User: The target, a family I36 peptidase inhibitor, has this sequence: MFIPRTKIRGAATAAAMAATLIGLGAGTAGAADWPPLQEGGYLYAGSNGSGTVTAVDLDDLGTCHTPSRASLSIQIVSGSRSVVVYSGAGCTGASWASGSLAQSNLPWAALSYRVVPA

The starting binder is this nanobody: QVQLVETGGGLVQAGGSLRLSCVASGGTSSINSIGWFRQAPGKERDFVAGIIWSNGGKYYQDSVKGRFTISRDNAKNTVYLQMNSLKPEDTAVYYCKADLSYSPDYPGGGYVWGRGTLVTVSS

The predicted pose of the binder on its target:
Amino acid sequence: MFIPRTKIRGAATAAAMAATLIGLGAGTAGAADWPPLQEGGYLYAGSNGSGTVTAVDLDDLGTCHTPSRASLSIQIVSGSRSVVVYSGAGCTGASWASGSLAQSNLPWAALSYRVVPA
Amino acid sequence: QVQLVETGGGLVQAGGSLRLSCVASGGTSSINSIGWFRQAPGKERDFVAGIIWSNGGKYYQDSVKGRFTISRDNAKNTVYLQMNSLKPEDTAVYYCKADLSYSPDYPGGGYVWGRGTLVTVSS
Repeated sequence: MFIPRTKIRGAATAAAMAATLIGLGAGTAGAADWPPLQEGGYLYAGSNGSGTVTAVDLDDLGTCHTPSRASLSIQIVSGSRSVVVYSGAGCTGASWASGSLAQSNLPWAALSYRVVPA
Repeated sequence: QVQLVETGGGLVQAGGSLRLSCVASGGTSSINSIGWFRQAPGKERDFVAGIIWSNGGKYYQDSVKGRFTISRDNAKNTVYLQMNSLKPEDTAVYYCKADLSYSPDYPGGGYVWGRGTLVTVSS
């Protein structure tokens, strides 16, 4: 989520800032409204690429990360990396590997992840 | 099990065109994406282009944008790579790869590779 930083003058623009360019996706946000694909790995707190994003460092191989928020979806475009997500913190529990090119809701809420070669 | 077979490789003159095909079979409802990769002798395997199965979203390596086009024939479970304006630098073995969604057959996700098809671009 981003907030345009315009000069706020009265309270009137606060509501408009919360609804920033609502026509761009707010009125039709659904299963088909993923962010555009871009190179890199991105875990999202919501489904369909929504909510707070965790940008994955695809060069940090093997290190387990436990973000403060669970992830419900992923986009990844990589030539040589995969994200493995885990249902438990500290890379415990069930796991699911994304592969190198994916846009998918996760099979369960992921609490942790690591990057592996793919 | 998902299986991928590439066809369409061969020898072509610089400036020429080829179309590669990647035919998917065996549990194709588990496919999340199909991608094309290439490996020249002594080089690491490089991503070329890919397509997301569910919505047709596409991504291209910068060096092939405007020259290569990826497409999918939904009825045939086939992904094509149309390669135009070929250069000697495009010489490589081209592989297709399927990245897999969650399913009973693939609960941990993962991926499968095809066997590859050789493309040689002569100067």

Where do they meet?

Reply: The site spans target strands and loops from Ser95 to Ser104, along with nearby residues such as Leu37, Glu39, Val77 and Ala118. All three of the nanobody's binding loops, the CDRs, reach it, as does framework Phe37. Numbering runs sequentially along each chain, without an antibody scheme. Every structure and binding outcome here is computed, not measured.

User: What do Ser33→Ala and Ile52→Tyr do to the nanobody?

Reply: They are predicted to destabilize the complex. In CDR1, Ala33 lacks the hydroxyl that bonded to the backbone of target Leu101. In CDR2, Ile52 lies against target Leu37, Leu101, Ala102 and Gln103, whereas tyrosine keeps only Leu37. The pose shifts, and CDR3 loses its backbone bonds to target Ala97.

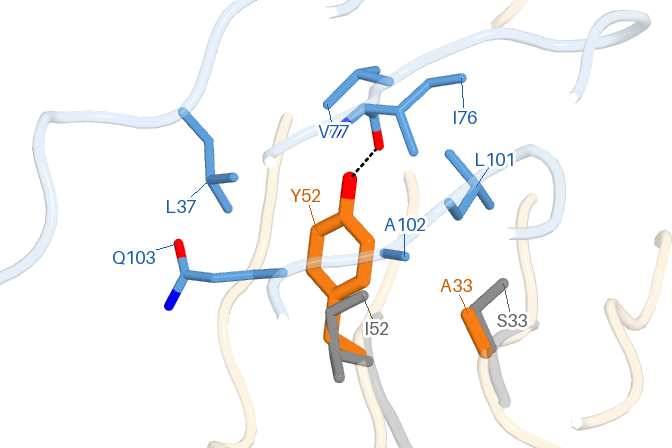
Ser33→Ala and Ile52→Tyr near target Leu37 and Leu101, with old side chains gray, new ones orange and target residues blue. These views use one predicted model apiece and draw its polar contacts as dashes; the description keeps to bonds found in a majority of the models.

User: And Ser33→Trp with Tyr59→Ile?

Reply: The predicted loss is large. The variant has no reliable pose, so its contacts are unknown. Tryptophan may be too bulky for the serine's place, and isoleucine cannot reproduce the hydrogen bond from CDR2's Tyr59 to target Glu39.

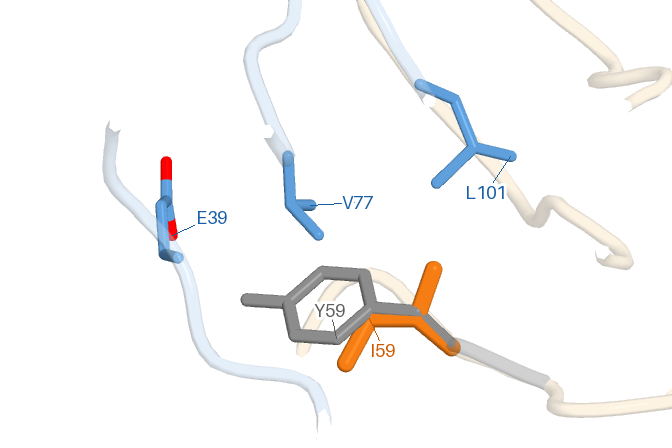
Tyr59→Ile with target Glu39, Val77 and Leu101.

User: What about Lys58→Leu and Tyr59→Met?

Reply: Predicted stability is essentially unchanged, so the starting design remains the parent sequence. Position 58 contributes little contact either way. Met59 gives up the bond to target Glu39 but lies against Leu37, Gln38 and Val77, which may compensate.

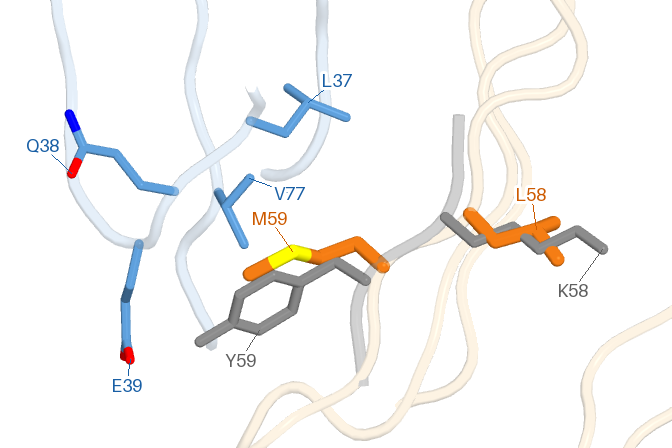
Lys58→Leu and Tyr59→Met with target Leu37, Gln38, Glu39 and Val77.

User: How do Ile52→Ala and Ser101→Thr fare?

Reply: This pair gives a predicted loss. Alanine appears too short for the patch that isoleucine covers between target Leu37 and Gln103. In CDR3, Thr101 loses serine's faint contact with target Trp96, and neighboring Tyr102 leaves target Pro107.

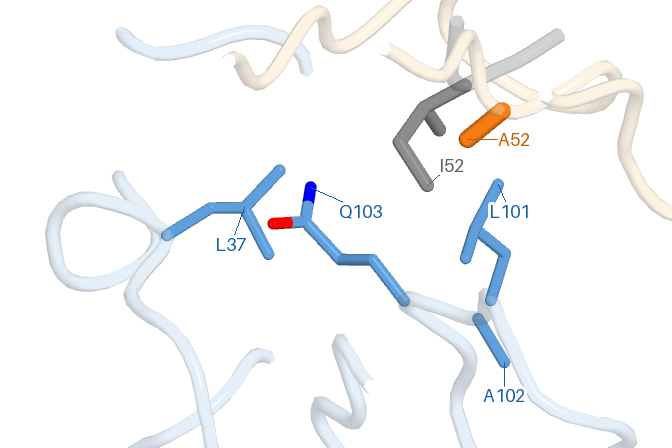
Ile52→Ala with target Leu37, Leu101, Ala102 and Gln103.

User: What happens with Asn32→Thr and Lys97→Phe?

Reply: The variant is predicted to destabilize the complex. Phe97, in CDR3, rests against target Ser100 but cannot hydrogen-bond to it as lysine does. Thr32 loses asparagine's light contact with target Ala102 through Ser104, and the shifted pose separates binder Tyr102 from target Trp96.

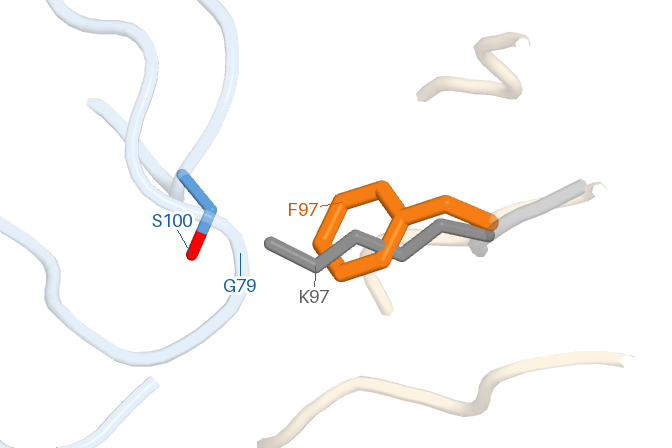
Lys97→Phe with target Gly79 and Ser100.

User: And Trp53→Phe with Gly108→Arg?

Reply: They bring a predicted gain, and both enter the parent sequence. Neither new residue contacts the target steadily, and CDR3's backbone bonds to target Ala97 disappear. In the altered pose, binder Lys97 bonds to the backbone of target Gly79 and Ala118, while framework Phe47 meets target Val77. Any benefit therefore seems indirect.

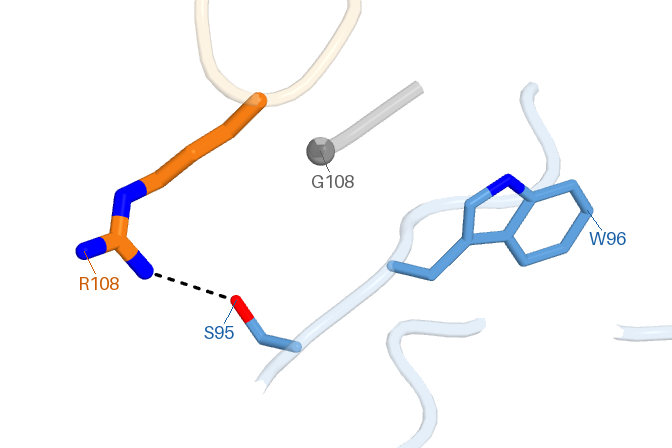
Gly108→Arg with target Ser95 and Trp96.

User: What follows from Gly56→Asp and Ser101→Asn?

Reply: These are predicted to stabilize the complex, and the parent sequence takes both. Asp56 has no lasting target contact, and Asn101 only grazes target Trp96. The pose moves, however: binder Asn32 meets target Ala102 and bonds to the Gln103 backbone, Tyr102 returns to target Trp96, and Arg108 forms a backbone bond with target Ala97. These may outweigh losing the newly acquired Lys97 and Phe47 contacts.

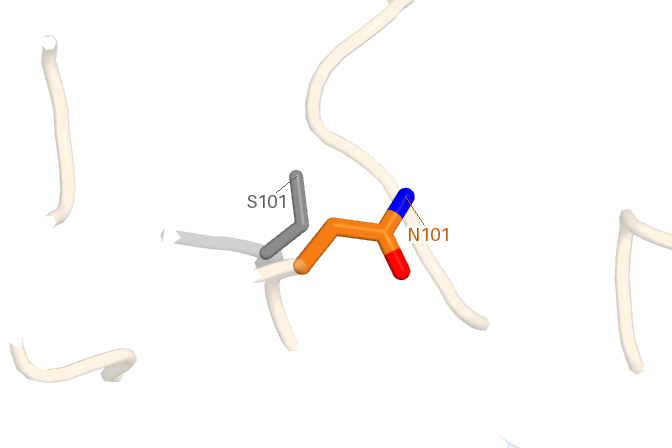
Ser101→Asn, with no target residue near enough to draw.

User: How about Ile51→Asn and Gly109→Ser?

Reply: The result is a predicted loss. Position 51 only brushes target Leu101, before and after. Ser109 adds a hydrogen bond to target Ser82, but the binder shifts, pulling Asn32 from target Ala102 and Gln103, and Tyr102 from target Pro107. The new bond may come at the expense of better contacts.

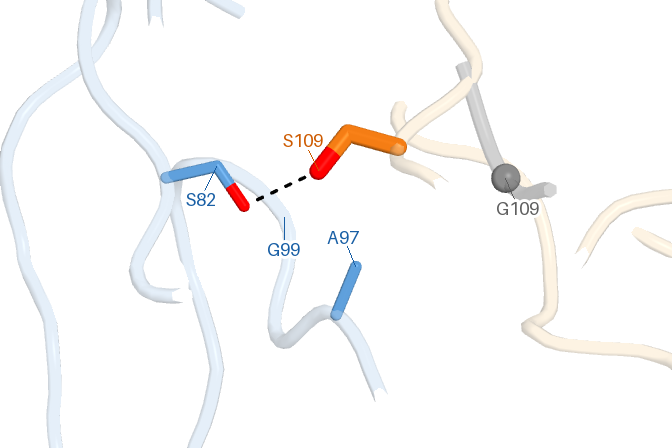
Gly109→Ser with target Ser82, Ala97 and Gly99.

User: What do Ile52→Trp and Tyr102→Ile do?

Reply: They are predicted to destabilize the complex greatly. Trp52 reaches target Val77 but loses Ala102. Ile102 trades target Trp96 and Pro107, good partners for an aromatic ring, for Asn105 and Leu106. The pose changes, and binder Ser33 loses its hold on target Leu101.

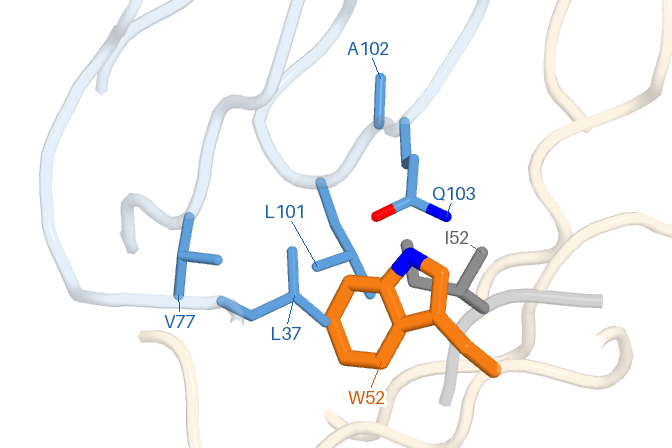
Ile52→Trp with target Leu37, Val77, Leu101, Ala102 and Gln103.

User: And Lys97→Leu with Arg108→Tyr?

Reply: A large loss is predicted. Leucine has no polar group to bond with target Ser100, and Tyr108 makes its backbone bond to target Trp96 instead of Ala97. As the binder moves, Ser33 separates from target Leu101 and Asn32 from target Ala102.

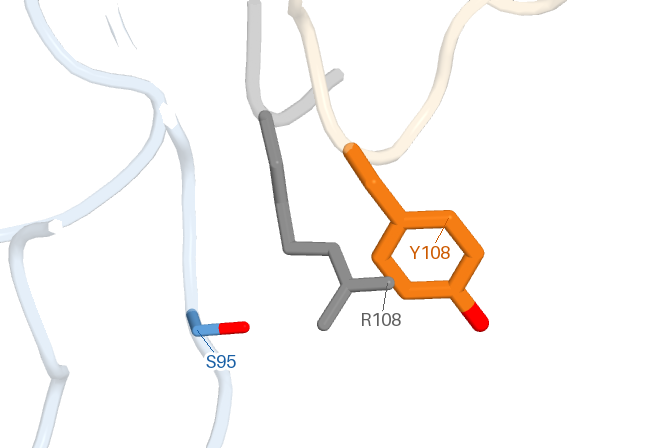
Arg108→Tyr with target Ser95.

User: What is the effect of Lys58→Thr and Asn101→Tyr?

Reply: Together they are predicted to destabilize the complex severely. Thr58 loses a marginal contact with target Leu37, while Tyr101 settles against target Ser104. Binder Asn32 loses its bond to target Gln103, and Tyr59 leaves target Gln38. The larger ring may disturb the nearby CDR1 contact, though that is unproven.

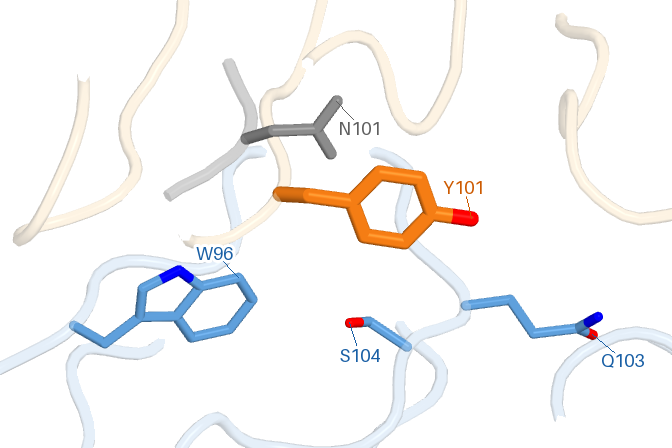
Asn101→Tyr with target Trp96, Gln103 and Ser104.

User: How do Tyr59→Lys and Tyr111→Trp compare?

Reply: They come out about level with the parent sequence in predicted stability, and are not kept. Tyr59 now covers target Leu37, Gln38, Glu39 and Val77, of which lysine retains only Val77. In CDR3, the broader Trp111 adds target Ser82 and Gly99 to Ala118, and Gly110 regains its backbone bond to target Ala97. The effects may cancel.

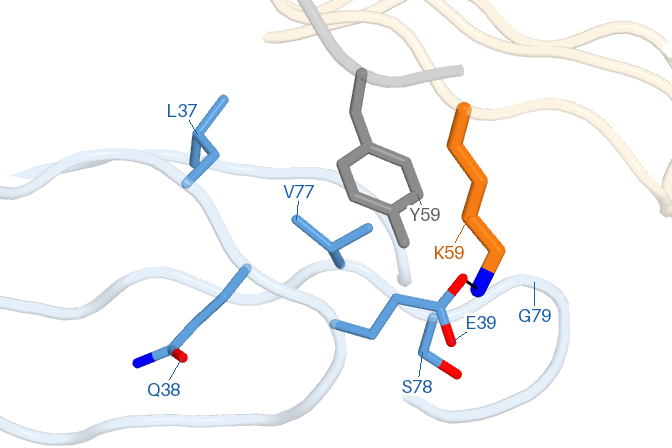
Tyr59→Lys with target Leu37, Gln38, Glu39 and Val77.

User: What about Ile52→Thr and Asp99→Pro?

Reply: The predicted loss is large, and no dependable pose emerges. In the parent sequence, CDR3's Asp99 bonds to the backbone of target Ser100 and Leu101. Proline's side chain cannot do that, and threonine offers less nonpolar surface than isoleucine. Either could be responsible.

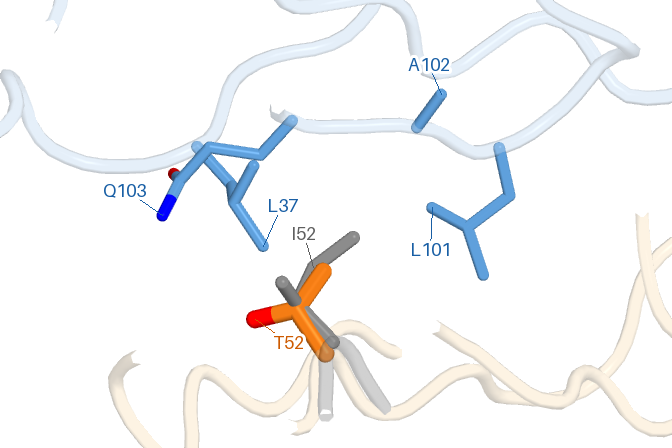
Ile52→Thr with target Leu37, Leu101, Ala102 and Gln103.

User: And Arg108→Ile with Gly109→Asp?

Reply: This variant is predicted to destabilize the complex sharply. Neither new residue holds a target contact, and position 108's backbone bond to target Ala97 goes, although binder Asp99 gains a bond to target Ser100. A branched residue followed by the removal of a flexible glycine may hinder the loop's fit.

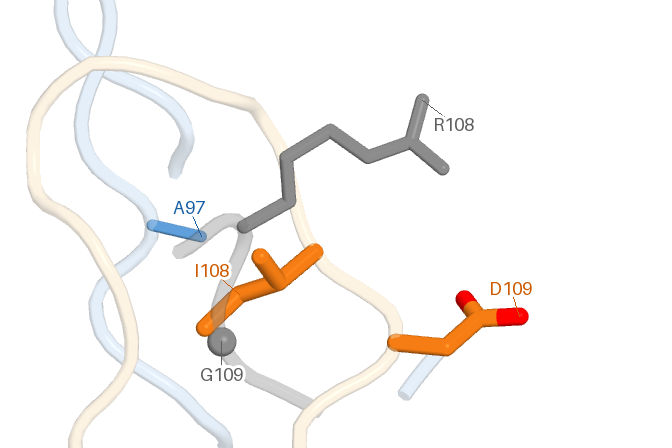
Arg108→Ile and Gly109→Asp with target Ala97.

User: What comes of Ser54→Thr and Asn101→Asp?

Reply: They give a large predicted loss. Thr54 skims target Gln103 as serine does, and Asp101 lightly touches target Trp96 and Ser104. The pose shifts and binder Asn32 leaves target Ala102. The added negative charge may matter, but these small contact changes do not explain so large an effect.

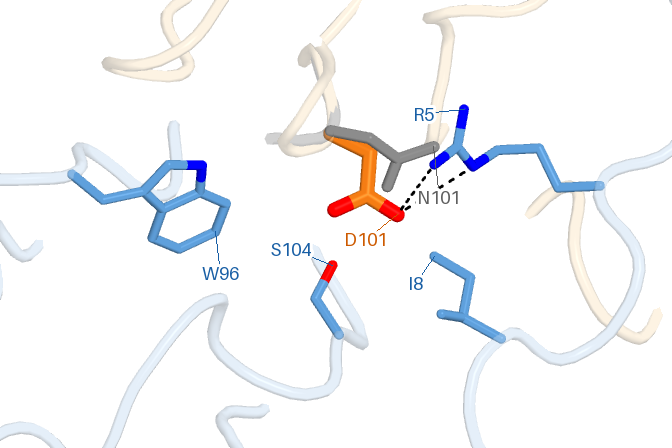
Asn101→Asp with target Arg5, Ile8, Trp96 and Ser104.

User: How do Gly57→Ala and Tyr111→Leu fare?

Reply: The pair is predicted to stabilize the complex and is carried forward. In CDR2, alanine's methyl group turns a glancing contact with target Leu37 into nonpolar packing. Leu111 makes less contact with target Ala118 than tyrosine does. Ala57 is the more obvious contributor, but neither replacement is assessed alone.

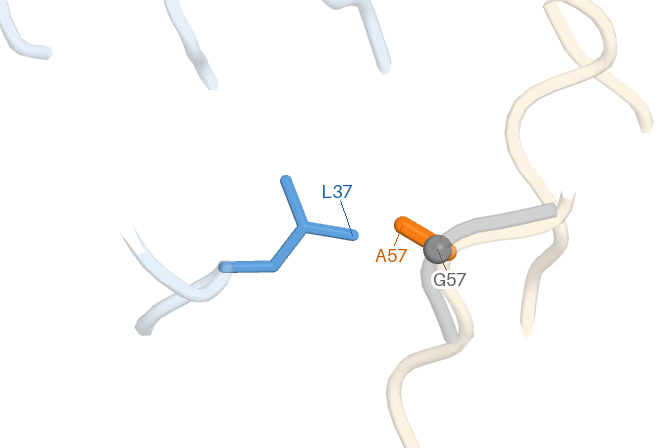
Gly57→Ala with target Leu37.

User: Which design is best overall?

Reply: That last variant, a large predicted gain over the start. It carries Trp53→Phe, Gly56→Asp, Gly57→Ala, Ser101→Asn, Gly108→Arg and Tyr111→Leu, and its modelled interface is confident. Its sequence is: QVQLVETGGGLVQAGGSLRLSCVASGGTSSINSIGWFRQAPGKERDFVAGIIFSNDAKYYQDSVKGRFTISRDNAKNTVYLQMNSLKPEDTAVYYCKADLNYSPDYPRGGLVWGRGTLVTVSS

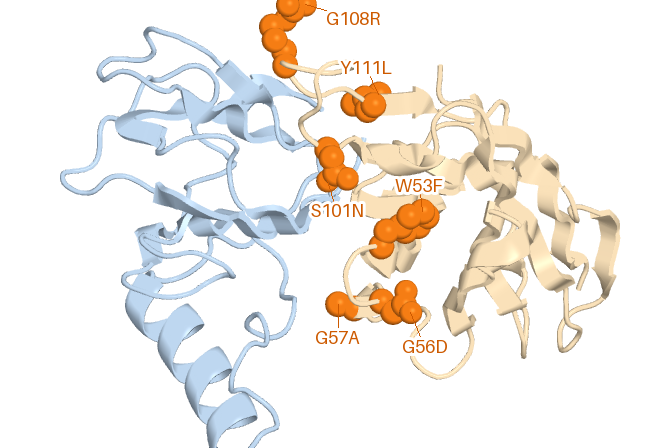
The final complex, with the target pale blue, the binder pale orange and side chains that differ from the start as orange spheres.

User: So what does this target want from a binder?

Reply: The predictions favor polar side chains that bond along the target's Ser100 to Gln103 stretch, much of it through backbone: binder Asn32, Ser33, Lys97 and Asp99, joined in the best design by Asn55. Around these they favor well-fitted packing, with Ile52 across target Leu37 and Leu101, a small Ala57 against Leu37, and aromatic Tyr102 on Trp96 and Pro107. Framework Phe37 and Phe47 cover target Gly79, and Arg108's backbone pairs with target Ala97.

Binder positions 59 and 111 look more tolerant, accepting methionine or lysine at 59 and tryptophan or leucine at 111. The predictions argue against resizing Ile52, making position 97 nonpolar, or replacing Ser33, Asp99 or Gly109. They also favor Asn101 over tyrosine or aspartate, and Arg108 over tyrosine or isoleucine. Because every replacement comes paired with another, these preferences remain inferences about individual positions.